Refining a nanobody against a ribonuclease P protein

The target was the protein component of ribonuclease P from Hyphomicrobium, part of the enzyme that trims the 5′ ends of precursor tRNAs. Its binding site spanned several strands and the neighboring helices and loops, mixing many arginines with a few nonpolar residues.

Target sequence: MSRLPAAFARPSVLEARIPTLQTLKSRPEFLAVRGGRRSSTPAFLIEVRERPATENGGTARFGFTITKKIGNAVTRNRIRRRLKAAFAATAEGRARPSCDYVIVARHAALDRPFAALLEDVARAFAALHDNAKRSRSGEARPRPGKTVASKGST

Starting nanobody: QVQLQESGGGLVQAGGSLRLSCAVSGSTLEIDSMDWYRQAPGKQRELVASLLMDLPGNYADSVKGRFTITRDNAKNTVYLQMNSLKPEDTAVYYCHASLFDGGPNGRSYHYWGQGTQVTVSS

Structure prediction before any mutation:
């Protein structure tokens, strides 16, 4: 089988040890996350679902969605690389192994400084796993019309 | 203040149709998602249909082919067209919206409507 050209894919020396993210592989896996807890940052929206105990998995998995509205293929590929790198650098110790995450990109992911992108990811994980007010159904959604703010870090 | 106003629920015979509406008012924030959930007595609330950002509508398996979610961005309104209704579709239907403040520290806000009853008789 052919291999991908190295000219495009290699991270810098500083990122050489970043683990490869495990990814969602199919449309049903992406759809299963829809409706989970959500958090937004300037660069993306993220949803999370805890997998039922009957499903395979012992590691966090990530799906990335970049729509054609954001830009052409070059733009979308750059956004995908930047988001994958930011999550790979930040997920260890923050992502839960029993969870699936779907990340939907915003245009700002293209040009947002990478340090800010890392902070966005850290805040998103904190917000997703925060035990702040929740609905009685255990879905952590207040009723009616309550506000849930996204936070980076802590 | 942000409000989600549902309408269009009611009583309908099996095989019939209803169209639910949910209007978001009181905000100029970007709307990340507009969704319909339902909860039948004694059951957990379940996602029925979702419009997330620019993505195509997503549906629970139990309603695919019968329900259609659409959005009118000019009116900040989401609709759920429900065709071929069955008694098992009987539930309180809730609208949910996720709004995003795109400022430098970006925050998301989540709002629920109060629900509208849909009852499907045989």
């Amino acid at each position: 089988m052919s291999r991908l050209p190295a000219a495009f894919a290699r991270p810098s020396v500083l990122e050489a040890r970043i683990p490869t993210l495990q990814t969602l592989k199919s449309r049903p896996e992406f759809l299963a996350v829809r409706g989970g807890r959500r958090s937004s940052t300037p660069a993306f929206l993220i949803e999370v679902r805890e997998r039922p105990a009957t499903e395979n998995g012992g590691t966090a998995r990530f799906g990335f969605t970049i729509t054609k509205k954001i830009g052409n293929a070059v733009t979308r590929n750059r956004i995908r690389r930047r988001l994958k790198a930011a999550f790979a650098a930040t997920a260890e110790g923050r992502a839960r192994p029993s969870c699936d995450y779907v990340i939907v990109a915003r245009h700002a992911a293209l040009d947002r400084p990478f340090a800010a992108l890392l902070e966005d990811v850290a805040r998103a994980f904190a917000a997703l796993h925060d035990n702040a007010k929740r609905s009685r159904s255990g879905e952590a959604r207040p009723r009616p019309g309550k506000t849930v703010a996204s936070k980076g870090s802590t | 203040q942000v409000q989600l106003q549902e309408s269009g629920g009611g009583l309908v015979q099996a095989g019939g149709s209803l169209r639910l509406s949910c209007a978001v008012s009181g905000s100029t924030l970007e709307i990340d998602s507009m969704d319909w959930y339902r909860q039948a007595p004694g059951k957990q609330r379940e996602l029925v249909a979702s419009l997330l950002m620019d993505l195509p509508g997503n549906y629970a398996d139990s309603v695919k082919g019968r329900f259609t979610i659409t959005r009118d961005n000019a009116k900040n309104t989401v609709y759920l067209q429900m065709n071929s209704l069955k008694p098992e579709d009987t539930a309180v239907y809730y609208c949910h919206a996720s709004l995003f403040d795109g400022g430098p520290n970006g925050r998301s806000y989540h709002y629920w409507g109060q629900g509208t009853q849909v009852t499907v008789s045989s």

Every structure and binding change described here was computed by a model, and none was measured. Numbering runs sequentially along each chain and follows no antibody scheme. Each step made substitutions in the template, meaning the best nanobody so far.

1. The substitutions were D to N at position 32, L to Y at 52, D to A at 54 and R to D at 107. Binder D32 and D54 had formed salt bridges with target R106 and K69, respectively. Binder L52 had rested against target R34 and L45, while position 107 had no steady partner. The variant was predicted to bind far more weakly and was dropped. It could not be placed reliably, but losing two acids that faced basic residues was a plausible cause.

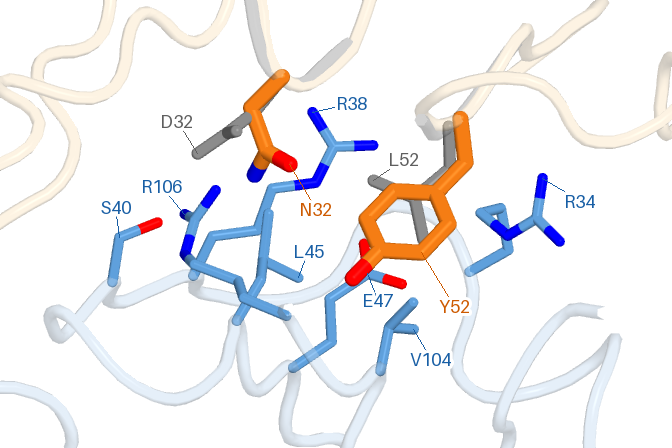
L to Y at 52 and D to N at 32, overlaid on the template's pose, with old side chains gray, new ones orange and target residues, including R34, L45 and R106, blue. Dashes in these pictures mark polar contacts in a single prediction; the discussion ignores those that don't recur across predictions.

2. This step changed L to Q at position 52, L to W at 55, H to Q at 110 and Y to N at 111. The two CDR2 leucines had covered target R34, L45 and T65, the histidine had met target R38, and the tyrosine had no lasting contact. Predicted binding was much weaker, so the template stayed. No trustworthy pose emerged, though polar glutamine and bulky tryptophan may have been poor replacements for leucine.

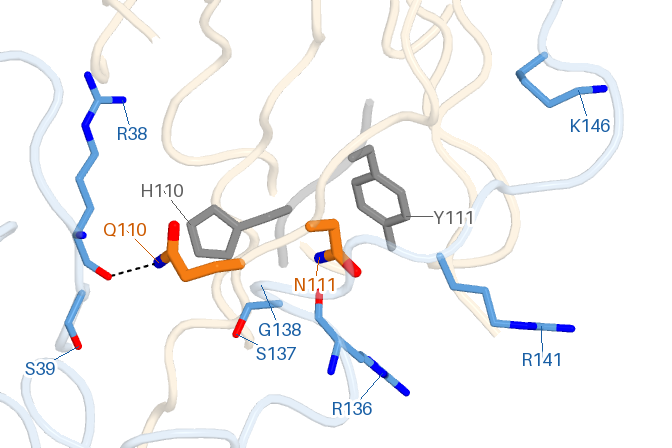
H to Q at 110 and Y to N at 111, with target R38, S39 and R141.

3. CDR3 received P to W at position 104 and H to D at 110. The proline had grazed target P42 and R112, and the histidine had leaned on target R38. Predicted to bind more tightly, this variant became the template. In a shifted pose, binder W104 lay against target R112, P113 and A116, with a backbone hydrogen bond to R112, while the aspartate found no steady partner. The broad indole ring probably helped by burying more surface, although neither substitution was tested alone.

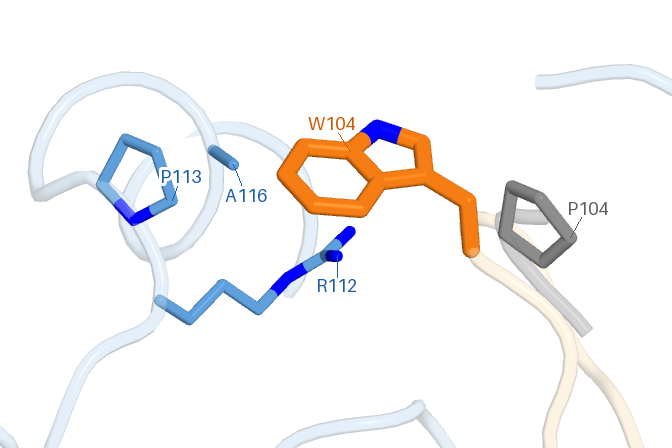
P to W at 104, with target R112, P113 and A116.

4. Next came W to P at position 104, G to Y at 106, R to Y at 107 and S to T at 108. The tryptophan had covered target R112, P113 and A116, whereas the other three had made only glancing contacts around target S40. The variant was predicted to bind more tightly, and all four substitutions were carried forward. Binder Y106 nestled against target T41, P42, D120 and R123 and hydrogen-bonded to R112 and D120. As the pose shifted, binder E30 paired with target R106, and binder L55 reached target V104. A ring bearing a hydroxyl seemed well suited to the partly polar patch facing position 106.

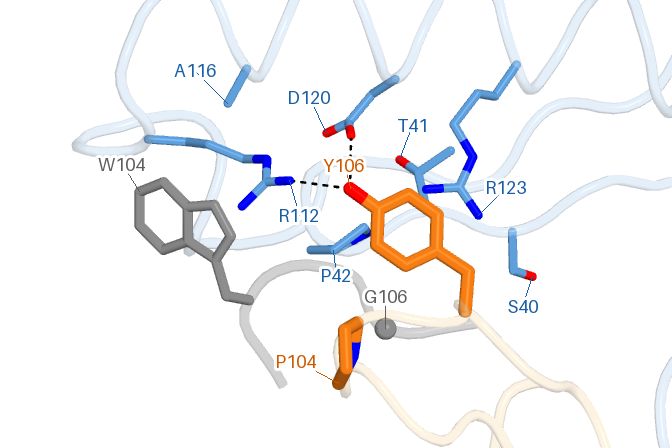
G to Y at 106 and W to P at 104, with target P42, R112, D120 and R123.

5. The substitutions were T to K at position 108 and Y to Q at 109. The threonine had brushed target S40 and R141, and the tyrosine had no consistent contact. Much weaker binding was predicted, and neither was kept. The pose moved, leaving the lysine skimming target R38, S40 and R134 and the glutamine unengaged. Charge repulsion may have contributed, but such light contacts did not explain so large a loss.

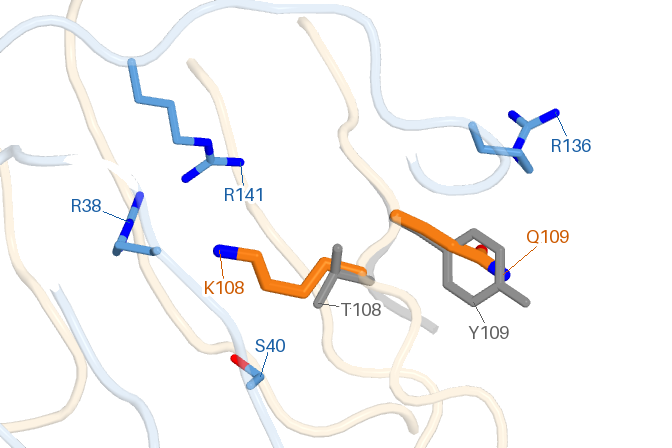
T to K at 108 and Y to Q at 109, with the template overlaid on the new pose beside target R38, S40 and R141.

6. This step combined Y to G at position 106 with D to H at 110. The tyrosine had occupied the patch around target P42 and D120, and in this template the aspartate had formed a salt bridge with target R143. The pair was predicted to bind far more weakly and was discarded. In the shifted pose, glycine held no steady contact and histidine only grazed target S137 and E139. Either lost interaction could have mattered.

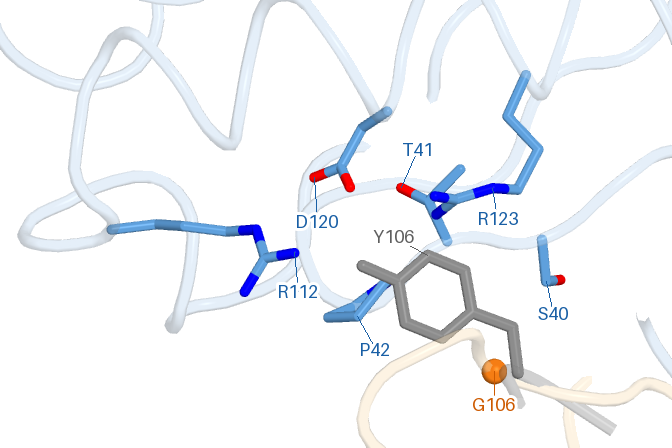
Y to G at 106, with target T41, P42, D120 and R123.

7. L to V at position 52 was paired with N to L at 105. The leucine had sat against target R34, L45 and E47, while the asparagine had scarcely reached target R123. Predicted binding weakened sharply, leaving the template unchanged. No dependable pose was available, but the shorter, branched valine may have failed to span the surface that leucine covered.

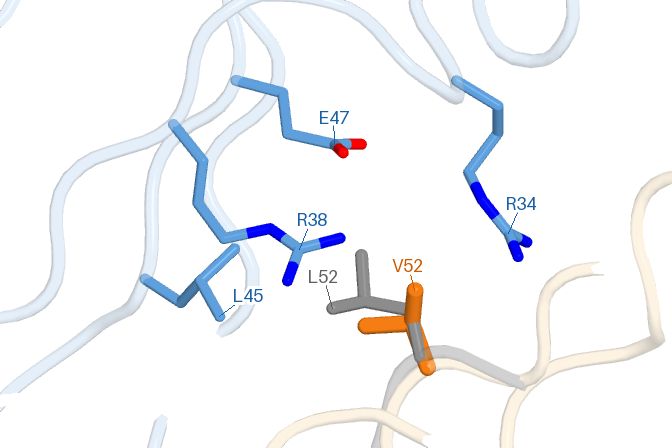
L to V at 52, overlaid on the template's pose, with target R34, R38, L45 and E47.

8. The substitutions were N to F at position 58, Y to G at 106, Y to R at 107 and D to H at 110. Position 58 had contacted target R34, position 106 the patch around target P42, and position 110 target R143, while 107 had been free. This variant was predicted to bind more weakly and was set aside. Phenylalanine still met target R34, but glycine made only faint contact, and the new arginine and histidine had no steady partners. In the shifted pose, binder E30 lost its salt bridge while binder D35 gained one with target R38, perhaps making the loss milder than in step 6.

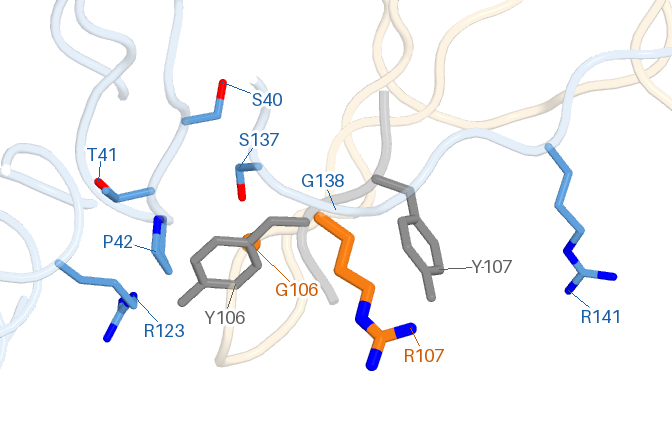
Y to G at 106 and Y to R at 107, with target S40, P42 and R123.

9. S to E at position 98 accompanied Y to I at 106. The serine had lightly touched target R38, and the tyrosine had covered target P42 while hydrogen-bonding to target R112 and D120. The prediction was weaker binding, so the template stood. The nanobody adopted a different pose, with the glutamate bridging to target R80 and K84 and the isoleucine against target I66, K68 and R76. These new contacts apparently did not make up for the old arrangement.

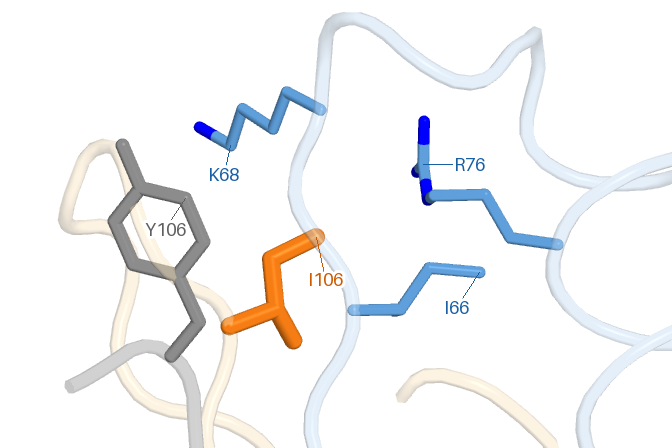
Y to I at 106, with the template overlaid on the new pose beside target I66, K68 and R76.

10. This step made S to G at position 33 and D to H at 110. The serine had hydrogen-bonded to target R38, and the aspartate had paired with target R143. Tighter binding was predicted, and the variant became the template. The pose shifted, with histidine lying against target R38 and hydrogen-bonding to its backbone, while glycine only brushed it. Binder D35 gained a salt bridge to that arginine, and binder L47 and S50 settled against target R34, although binder Y106 lost its bond to target R112. Together, the substitutions may have accommodated target R38 better.

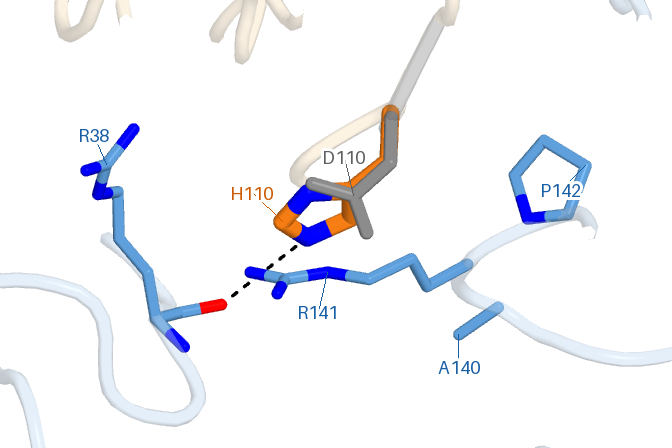
D to H at 110, with the previous template overlaid on the new pose beside target R38, R141 and P142.

11. Y to D at position 106 came with Y to R at 111. The first tyrosine had engaged target T41, P42, D120 and R123, and the second had skimmed target V148 and A149. The variant was predicted to bind more weakly and was not kept. Aspartate still touched target P42 and formed a salt bridge with target R123, but it sat near target D120, whose like charge probably offset that gain. The new arginine only grazed target S150.

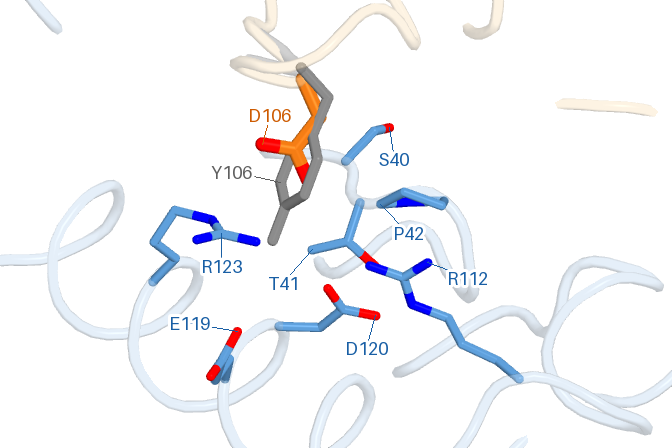
Y to D at 106, with target P42, D120 and R123.

12. The substitutions were S to R at position 27, D to E at 35, S to R at 50 and D to Y at 54. Position 27 had been unengaged, and the others had contacted target R38, R34 and K69, respectively. Binding was predicted to be far weaker, and all four were dropped. Positions 35 and 54 kept their partners, and 27 stayed free. Binder R50 bridged to target E47 but approached the positive target R38. That repulsion may have hurt, as may a pose shift that pulled binder L47 and L52 off target R34 and broke binder E30's salt bridge.

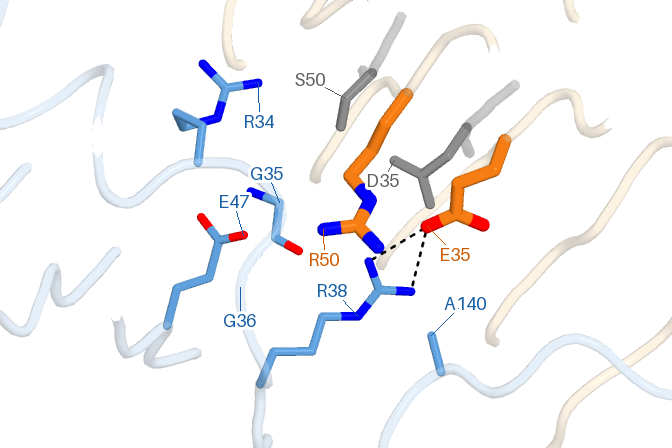
S to R at 50 and D to E at 35, with target R34, G35, R38 and E47.

13. CDR2 received S to A at position 50 and P to A at 56. The serine had lain against target R34 with a backbone hydrogen bond, and the proline had just reached the same residue. With weaker binding predicted, the template was retained. Binder A50 kept the contact without the bond, while binder A56 gained a backbone bond to target R34. The shifted pose gave binder D54 a salt bridge to target K69 but separated binder L55 from target T65. These trades offered no clear explanation.

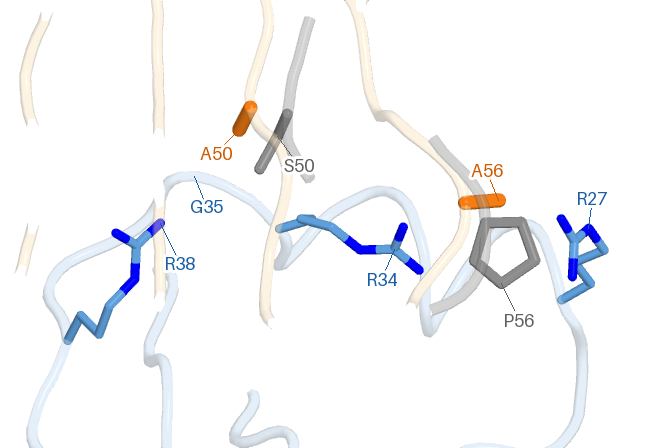
S to A at 50 and P to A at 56, with target R34, G35 and R38.

14. This step changed G to S at position 33, P to T at 56, N to D at 58 and D to E at 101. Glycine had grazed target R38, proline had grazed target R34, asparagine had covered target L31 and R34, and aspartate had been free. The variant was predicted to bind much more weakly and was discarded. Serine hydrogen-bonded to target R38 and threonine made a backbone bond to target R34, but position 58 lost target L31 and 101 stayed free. As the pose moved, binder D35 switched from target R38 to R141, and binder L47 and S50 no longer rested on target R34. This rearrangement probably outweighed the added bonds.

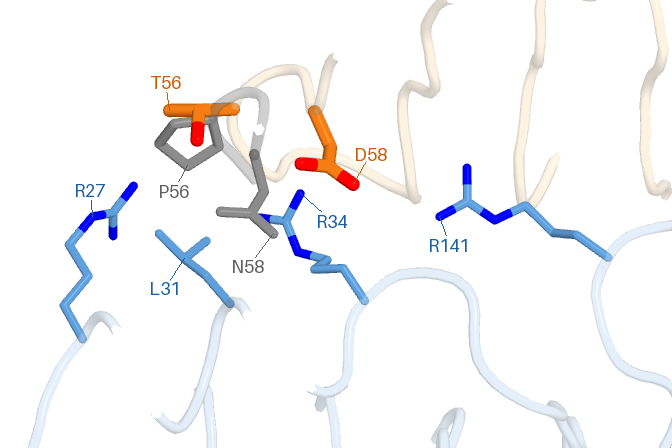
N to D at 58 and P to T at 56, with target L31, R34 and R141.

15. CDR3 received D to S at position 101, Y to K at 106, and Y to I at both 107 and 111. Only position 106 had made substantial contacts, with target T41, P42, D120 and R123. Far weaker binding was predicted, so the template remained. Lysine kept only target P42, the other three made little or no contact, and the shifted pose separated binder F100 from target R106. Losing the ring and hydroxyl at binder position 106 was the likeliest cause.

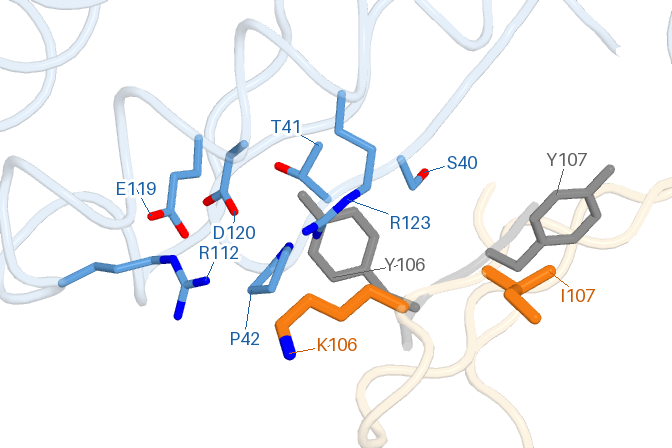
Y to K at 106 and Y to I at 107, with target P42, D120 and R123.

16. L to T at position 52 was combined with S to G at 98. The leucine had spanned target R34, R38, L45 and E47, and the serine had hydrogen-bonded to target R38. This variant was predicted to bind far more weakly and was dropped. Threonine kept target L45 and hydrogen-bonded to target R38 and E47, while glycine had no steady contact. Despite some gains elsewhere, binder positions 47, 50 and 52 lost their packing against target R34, and binder D32 lost its salt bridge to target R106. Extra polar bonds seemed a poor exchange for those interactions.

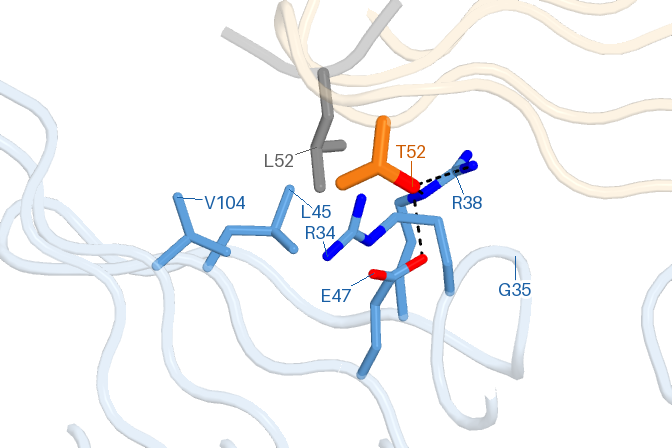
L to T at 52, with target R34, R38, L45 and E47.

The best design was the template from step 10, which was predicted to bind far more tightly than the starting nanobody and had a confidently modelled interface. It carried S to G at position 33, G to Y at 106, R to Y at 107 and S to T at 108. Positions 104 and 110 had returned to their original residues.

Final nanobody: QVQLQESGGGLVQAGGSLRLSCAVSGSTLEIDGMDWYRQAPGKQRELVASLLMDLPGNYADSVKGRFTITRDNAKNTVYLQMNSLKPEDTAVYYCHASLFDGGPNYYTYHYWGQGTQVTVSS

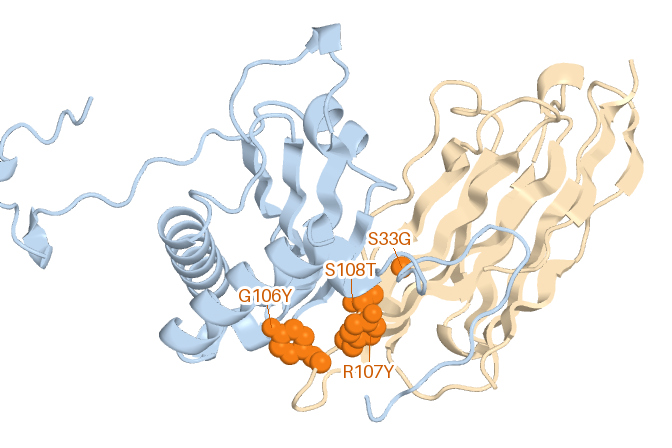
The final complex, with the target pale blue, the nanobody pale orange and side chains that differ from the start as orange spheres.

Because substitutions always came in groups, the preferences at single positions remained inferences. The predictions most consistently favored leucine at binder position 52, across target R34, R38, L45 and E47, and tyrosine at 106, with its ring against target T41, P42 and R123 and a hydrogen bond to target D120. Every variant that replaced either was predicted to bind more weakly. Binder M53, L55 and F100 supplied further nonpolar contact.

The favored design also placed acids opposite particular arginines, with binder E30 and D32 facing target R106 and binder D35 facing target R38. Binder G33, S98 and H110 surrounded that same R38, binder T108 met target S39 and S40, and binder L47, N58 and the small S50 cradled target R34. The predictions disfavored variants that put a positive side chain near target R38 or an acid beside target D120, and those that gained polar bonds at the expense of close packing around target R34.